# Substitutions in a minibinder against a reverse transcriptase-like protein

The target is a reverse transcriptase-like protein from Bacteria candidate phyla.

Target sequence: MVLYTDGGARGNPGPAAVGAVAYDAAGKELFRLSKYIGETTNNVAEYRAVVVGLEALKKRLGLRKTKEAEVEVRLDSELVARQLNGAYQVKEEHLWPWFMRVHNLRVAMFPRLCFTHIPRAQNAQADALVNAALDAQDAVGR

Starting binder: QPLEYAIANYSREELEEHLPILQRMLGAFEKGKMEVPYDEDEEASEEDKREANQDAIAFLREQIAVVKRLLAAQ

Backbone model:
């Protein structure tokens, strides 16, 4: 299974949103989502996108299928992908709670989880969902 | 992939830098200054939240032990 995630803020910090698109092993779309998450940093938004995406995948599949599935999370942040794979240290304290949230999800629900850095051009659907959520929130504030 | 596997590939300098980061993170969770977060639309019982924080502490203690063993083997 493949889960594309993106998180971003307009400003760092600023208004932020997450986007995710999931596909099964046959390449069929399982779900897509977008969500305004309030004001935060780009990196926190990237982590929150992973959390929201994995929770949505668990809700869609149920616990048994999530424990059996190979799940690849694709994201366009090299830093976050390397941190979640353990290849790079998490020095920013604001990320520690969310890093631990992802770790707990991995151990409890996703034993066959990996994170892959992809070019931004290959993450266009998740990026569009982030922008749609930010645009919708901006319209509310007018 | 287990985080222990990735740490095994760290240089000595990376291990020495990583140890105090892990220790500070552990301290933050143990003292209750930091908790495993949930999104605002998630439902988690108080027992679920306590277990999540205990799991985080256990993981950090294990990682610290692994880093210390790797440093001692140098």

No experiment stands behind these structures or binding outcomes; all are computed predictions.

## Trial 1

Changing glutamine 1 to valine, valine 36 to tyrosine, proline 37 to isoleucine and glutamate 42 to phenylalanine gives predicted binding far below the starting baseline. No reliable pose emerges. The original Val36, Pro37 and Glu42 meet target Arg101 through packing, a backbone hydrogen bond and a salt bridge, so disrupting that loop is the likely cause.

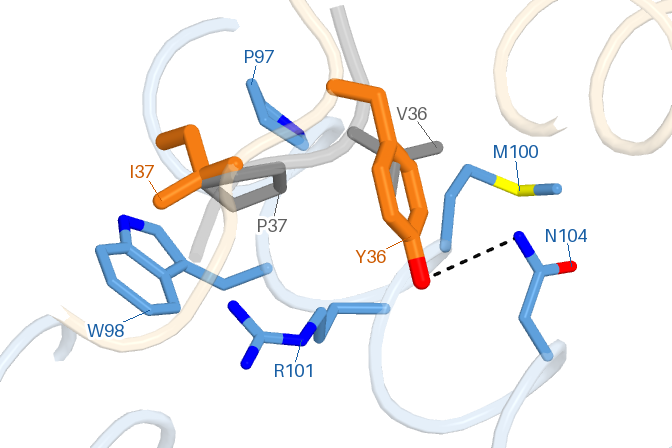
Proline 37 to isoleucine and valine 36 to tyrosine near target Pro97, Trp98 and Arg101, with old side chains gray, new ones orange and target residues blue. Here and below, any dashes link polar atoms that lie close in one sampled model; only those that persist from model to model count as bonds in the text.

## Trial 2

With glutamate 17 to glutamine and methionine 25 to isoleucine, predicted affinity increases. Position 17 gives up its salt bridge to target Lys91, and position 25 trades target Met100 for Glu93. Binder Ile21 and Leu22 now join Ile25 against target Trp96, suggesting that the second helix covers this indole better. Both substitutions enter the baseline.

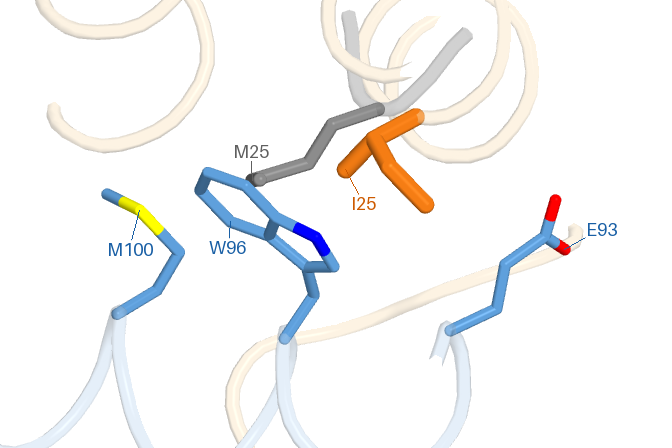
Methionine 25 to isoleucine beside target Glu93, Trp96 and Met100.

## Trial 3

Leucine 3 to isoleucine, leucine 15 to lysine and arginine 24 to alanine leave a weaker predicted binder. Position 3 stops resting on target Asn85, and binder Ile21 leaves target Trp96. Positions 15 and 24 have little contact to lose, so the missing packing probably matters more.

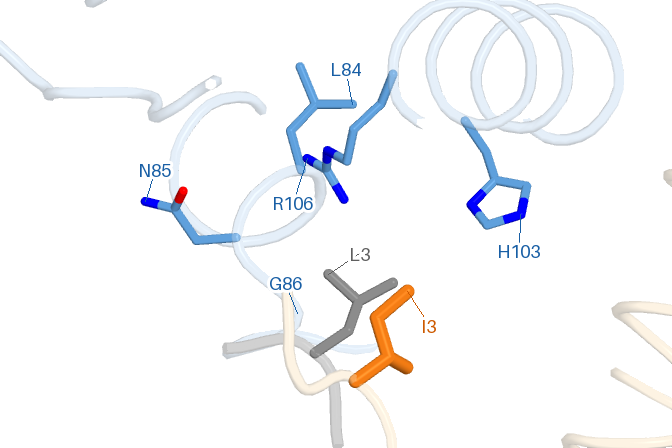
Leucine 3 to isoleucine near target Asn85 and Arg106.

## Trial 4

The variant with glutamine 1 to serine, leucine 3 to tyrosine, aspartate 39 to glutamate and aspartate 55 to methionine is predicted to outperform the baseline. Binder Tyr3 spreads across target Leu84, Asn85, Gly86, Phe99 and Arg106, hydrogen bonding to Arg106 and the Leu84 backbone.

The longer Glu39 loses a salt bridge to target Lys35, keeps one to Arg48 and reaches Val52 and Trp98. Met55 lays a nonpolar chain on target Asn104 and Val107, while Ser1 makes no lasting contact. Any of the gains could contribute, and all four substitutions carry forward.

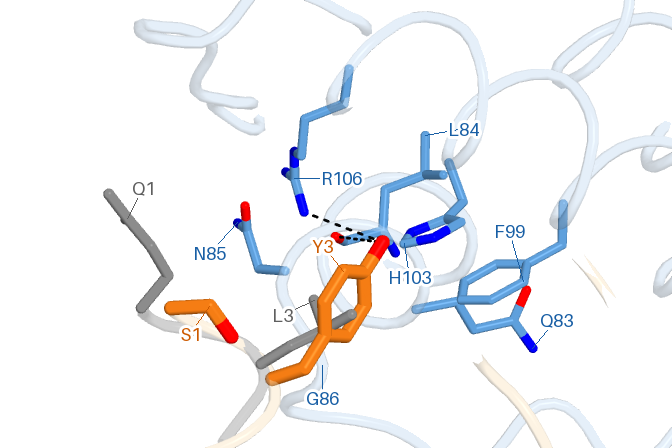
Leucine 3 to tyrosine and glutamine 1 to serine, with target Leu84, Asn85, Phe99 and Arg106.

## Trial 5

After arginine 24 to phenylalanine, valine 36 to asparagine, glutamate 42 to phenylalanine and phenylalanine 59 to leucine, computed affinity falls sharply. There is no trustworthy pose to inspect. Removing two partners of target Arg101, binder Val36 and Glu42, is again a plausible cause.

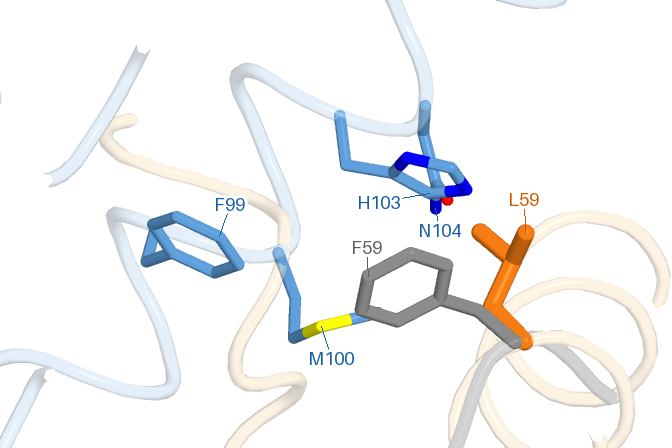
Phenylalanine 59 to leucine, overlaid on the earlier design's pose, near target Phe99, Met100 and His103.

## Trial 6

Glutamate 35 to isoleucine, tyrosine 38 to arginine and glutamate 39 to tryptophan make a weaker predicted binder. Trp39 cannot keep the salt bridge to target Arg48. Arg38 replaces aromatic packing on target Arg101 with a potentially repulsive charge, and binder Pro37 loses its backbone hydrogen bond there.

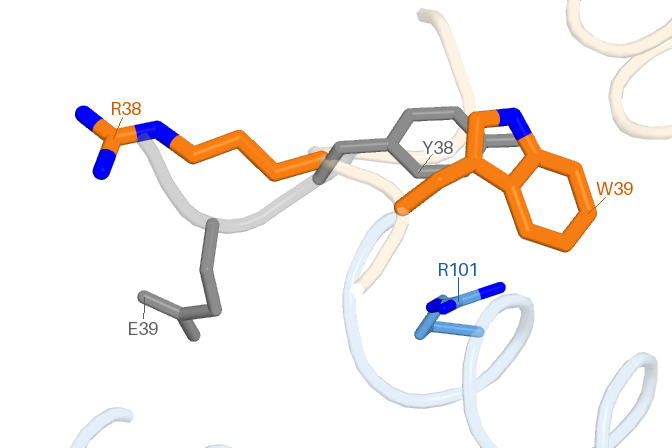
Glutamate 39 to tryptophan and tyrosine 38 to arginine near target Arg101, with the old binder overlaid on the new pose.

## Trial 7

With glutamate 39 to lysine and phenylalanine 59 to tyrosine, modelled binding underperforms the baseline. Tyr59 keeps the same partners, which casts suspicion on the charge reversal. Lys39 disengages from target Arg48, and binder Asp41 and Glu42 lose their salt bridges to target Lys35 and Arg101.

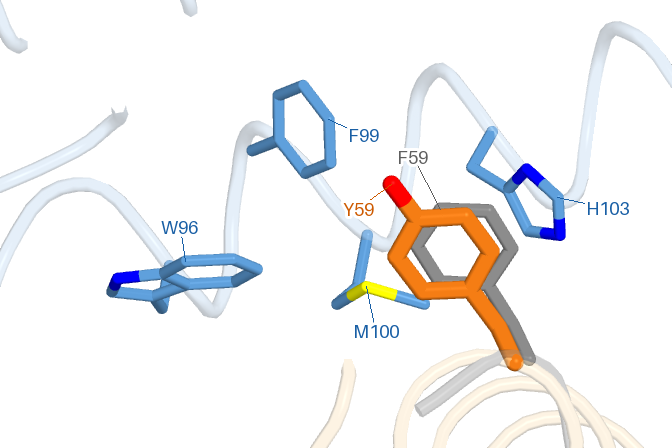
Phenylalanine 59 to tyrosine beside target Phe99, Met100 and His103.

## Trial 8

With histidine 18 to glutamine and alanine 28 to leucine, predicted affinity is maintained. Gln18 still lies against target Gln89. Target Glu93 gains packing from binder Leu28 and a salt bridge from binder Arg24, without evident benefit. The baseline stays.

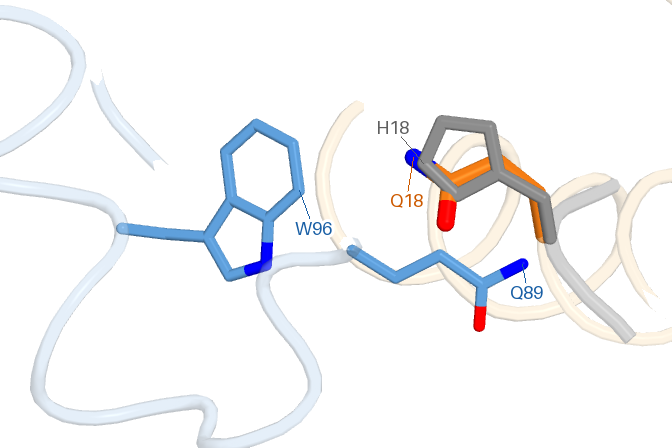
Histidine 18 to glutamine near target Gln89 and Trp96.

## Trial 9

Alanine 6 to glycine, isoleucine 7 to valine and glutamate 35 to histidine leave a binder expected to be about equally good. Gly6 forms a backbone hydrogen bond with target Gly86, perhaps offsetting the contacts binder Tyr3 loses with target Leu84, Gly86 and Phe99. Positions 7 and 35 remain peripheral, and nothing carries forward.

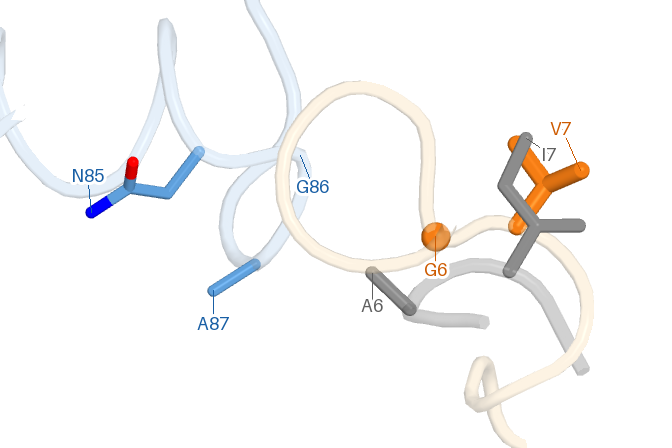
Alanine 6 to glycine and isoleucine 7 to valine, with target Asn85, Gly86 and Ala87.

## Trial 10

Combining histidine 18 to tyrosine, arginine 24 to glutamine and phenylalanine 59 to leucine beats the baseline in predicted binding. Tyr18 spans target Gln89 and Trp96, while Gln24 only grazes the target. Leu59 keeps target His103 and exchanges Phe99 and Met100 for Asn104 and Val107.

Binder Tyr3 swaps its earlier hydrogen bonds for a backbone one to target Asn85, and binder Met55 reaches target Ala108. Better nonpolar coverage may explain the gain. All three substitutions join the baseline, so Leu59 alone is unlikely to explain trial 5.

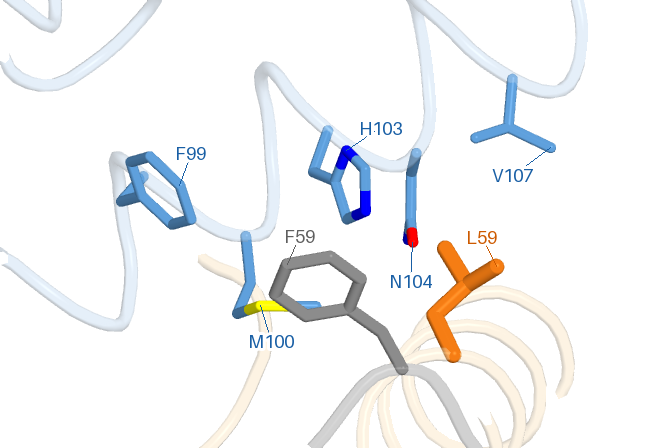
Phenylalanine 59 to leucine among target Met100, His103, Asn104 and Val107.

## Trial 11

With leucine 22 to phenylalanine, isoleucine 25 to valine and alanine 56 to glutamine, computed affinity drops steeply. Position 22 moves from target Trp96 to Met100 and His103, and position 56 leaves target Met100 to hydrogen bond with Asn104. The pose shifts, pulling binder Tyr3 off target Asn85 and Gly86, possibly because the added bulk crowds the interface.

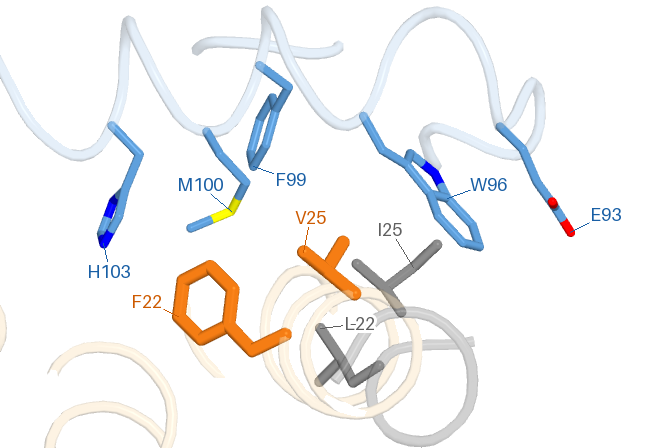
Isoleucine 25 to valine and leucine 22 to phenylalanine near target Trp96, Met100 and His103.

## Trial 12

Alanine 6 to leucine, glutamate 39 to alanine, alanine 52 to isoleucine and leucine 59 to valine leave a far weaker predicted binder. Ala39 cannot pair with target Arg48, and Val59 loses target His103 and Asn104, though Ile52 keeps its backbone hydrogen bond. The binder also shifts, dislodging its Tyr3, perhaps because Leu6 is too large to sit against target Gly86.

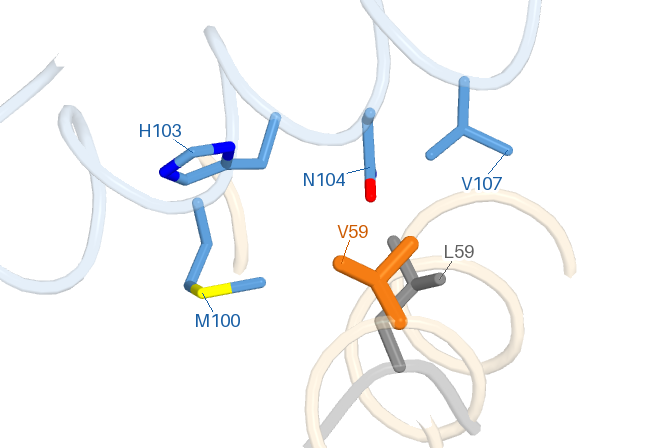
Leucine 59 to valine beside target Met100, His103 and Val107.

## Trial 13

The variant carrying tyrosine 3 to phenylalanine, glutamate 35 to lysine and leucine 59 to serine trails the baseline in modelled binding. Ser59 hydrogen bonds to target His103 but gives up Asn104 and Val107, while binder position 35 stays marginal. Phe3 makes no stable contact. Why is unclear, since the baseline tyrosine hydrogen bonds to the target through its backbone rather than its hydroxyl.

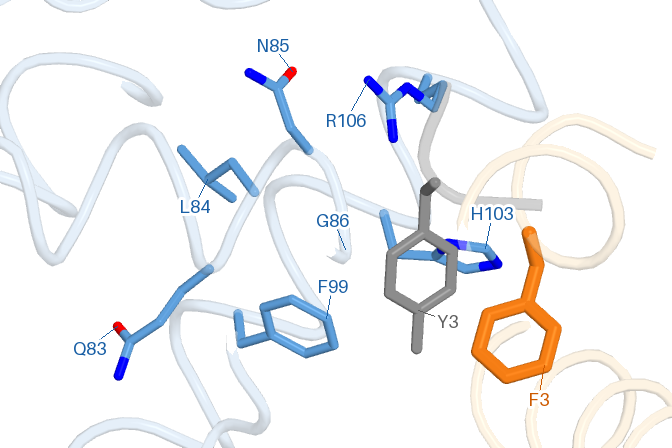
Tyrosine 3 to phenylalanine, with target Asn85, Phe99, His103 and Arg106.

## Trial 14

With proline 37 to tyrosine, glutamate 42 to glutamine and methionine 55 to glutamine, predicted affinity decreases greatly. The binder cannot be placed with confidence. Likely costs include proline's fit on target Pro97 and Trp98, the salt bridge to target Arg101, and methionine's cover over target Val107 and Ala108.

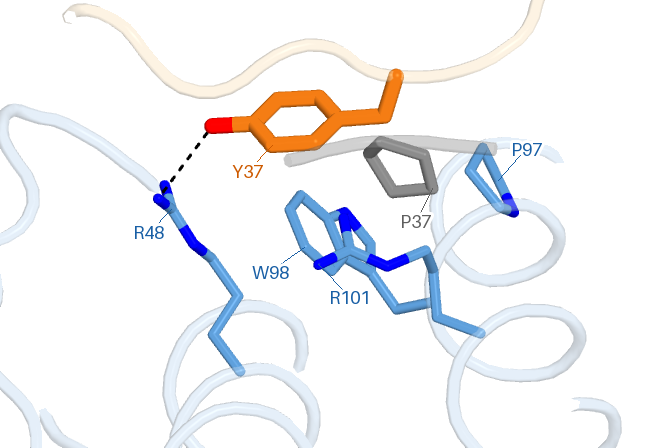
Proline 37 to tyrosine near target Pro97, Trp98 and Arg101.

## Trial 15

Methionine 34 to tyrosine and aspartate 41 to tryptophan give a much weaker predicted binder. No convincing pose results. In the baseline, flexible Met34 fits against target Glu93, Trp96 and Pro97, and Asp41 pairs with target Lys35. Bulky, uncharged rings may suit neither role.

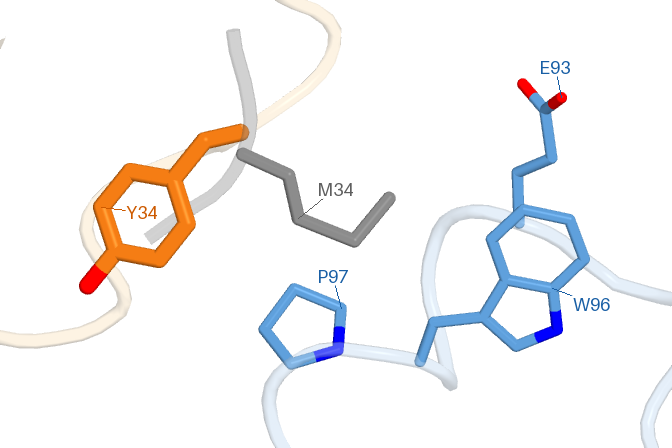
Methionine 34 to tyrosine beside target Glu93, Trp96 and Pro97.

## Trial 16

With glutamate 14 to leucine, glutamine 24 to tyrosine and methionine 34 to alanine, computed binding falls far short of the baseline. Ala34 appears too short to reach the target, position 14 loses its backbone hydrogen bond to target Gln89, and binder Tyr3 leaves target Asn85. New packing by Tyr24 on target Trp96 does not compensate.

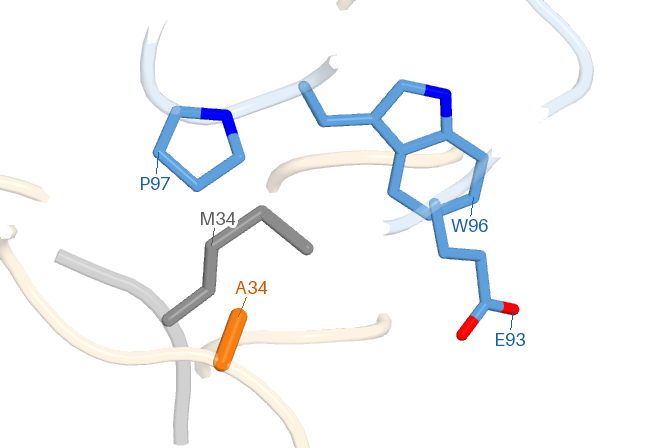
Methionine 34 to alanine, with target Glu93, Trp96 and Pro97.

## Trial 17

After proline 2 to valine and isoleucine 21 to valine, predicted affinity decreases. The shorter Val21 only brushes target Trp96. Position 2 moves from target Asn85 to Arg106, and binder Tyr3 also loses its hold on that asparagine. Either substitution could be responsible.

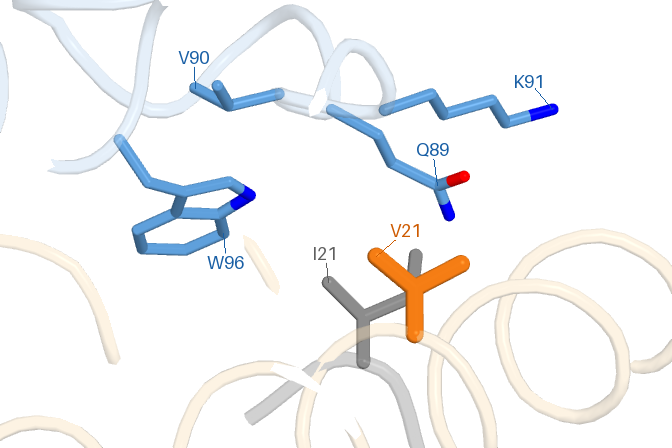
Isoleucine 21 to valine near target Val90, Lys91 and Trp96.

## What the predictions favor

The best design comes from trial 10, includes the substitutions from trials 2 and 4, and is predicted to bind far better than the start.

Final binder: SPYEYAIANYSREELEQYLPILQQILGAFEKGKMEVPYEEDEEASEEDKREANQMAIALLREQIAVVKRLLAAQ

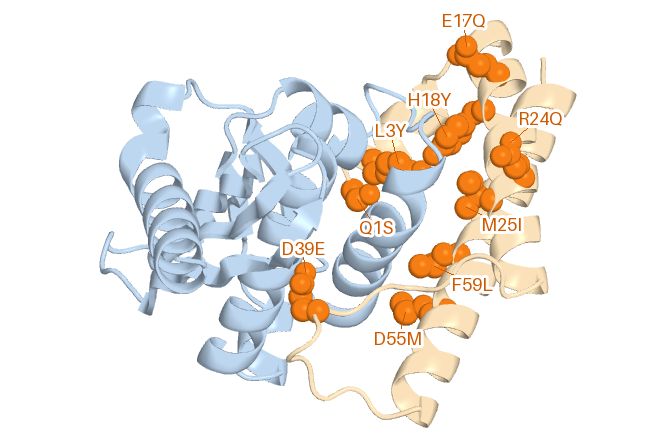
The final complex, with the target pale blue, the binder pale orange and side chains that differ from the start as orange spheres.

No substitution is tested alone, so individual preferences are inferences. The predictions favor surrounding target Trp96 with binder Tyr18 and the nonpolar Ile21, Leu22, Ile25 and Met34. Binder Phe29, Ala56 and Leu60 cover target Met100, while binder Met55 and Leu59 supply aliphatic packing around target Val107. In the binder's first helix, tyrosine at 3 and a small residue at 6 suit target Asn85 and Gly86.

In the binder's loop, they favor Val36, Pro37 and Tyr38 around target Arg101, with acids at 39, 41 and 42 facing target Arg48, Lys35 and Arg101 respectively. They disfavor neutralizing or reversing those charges, replacing Met34 or Pro37, trimming Ile21 or Leu59, and adding bulk at binder positions 6, 22 or 56.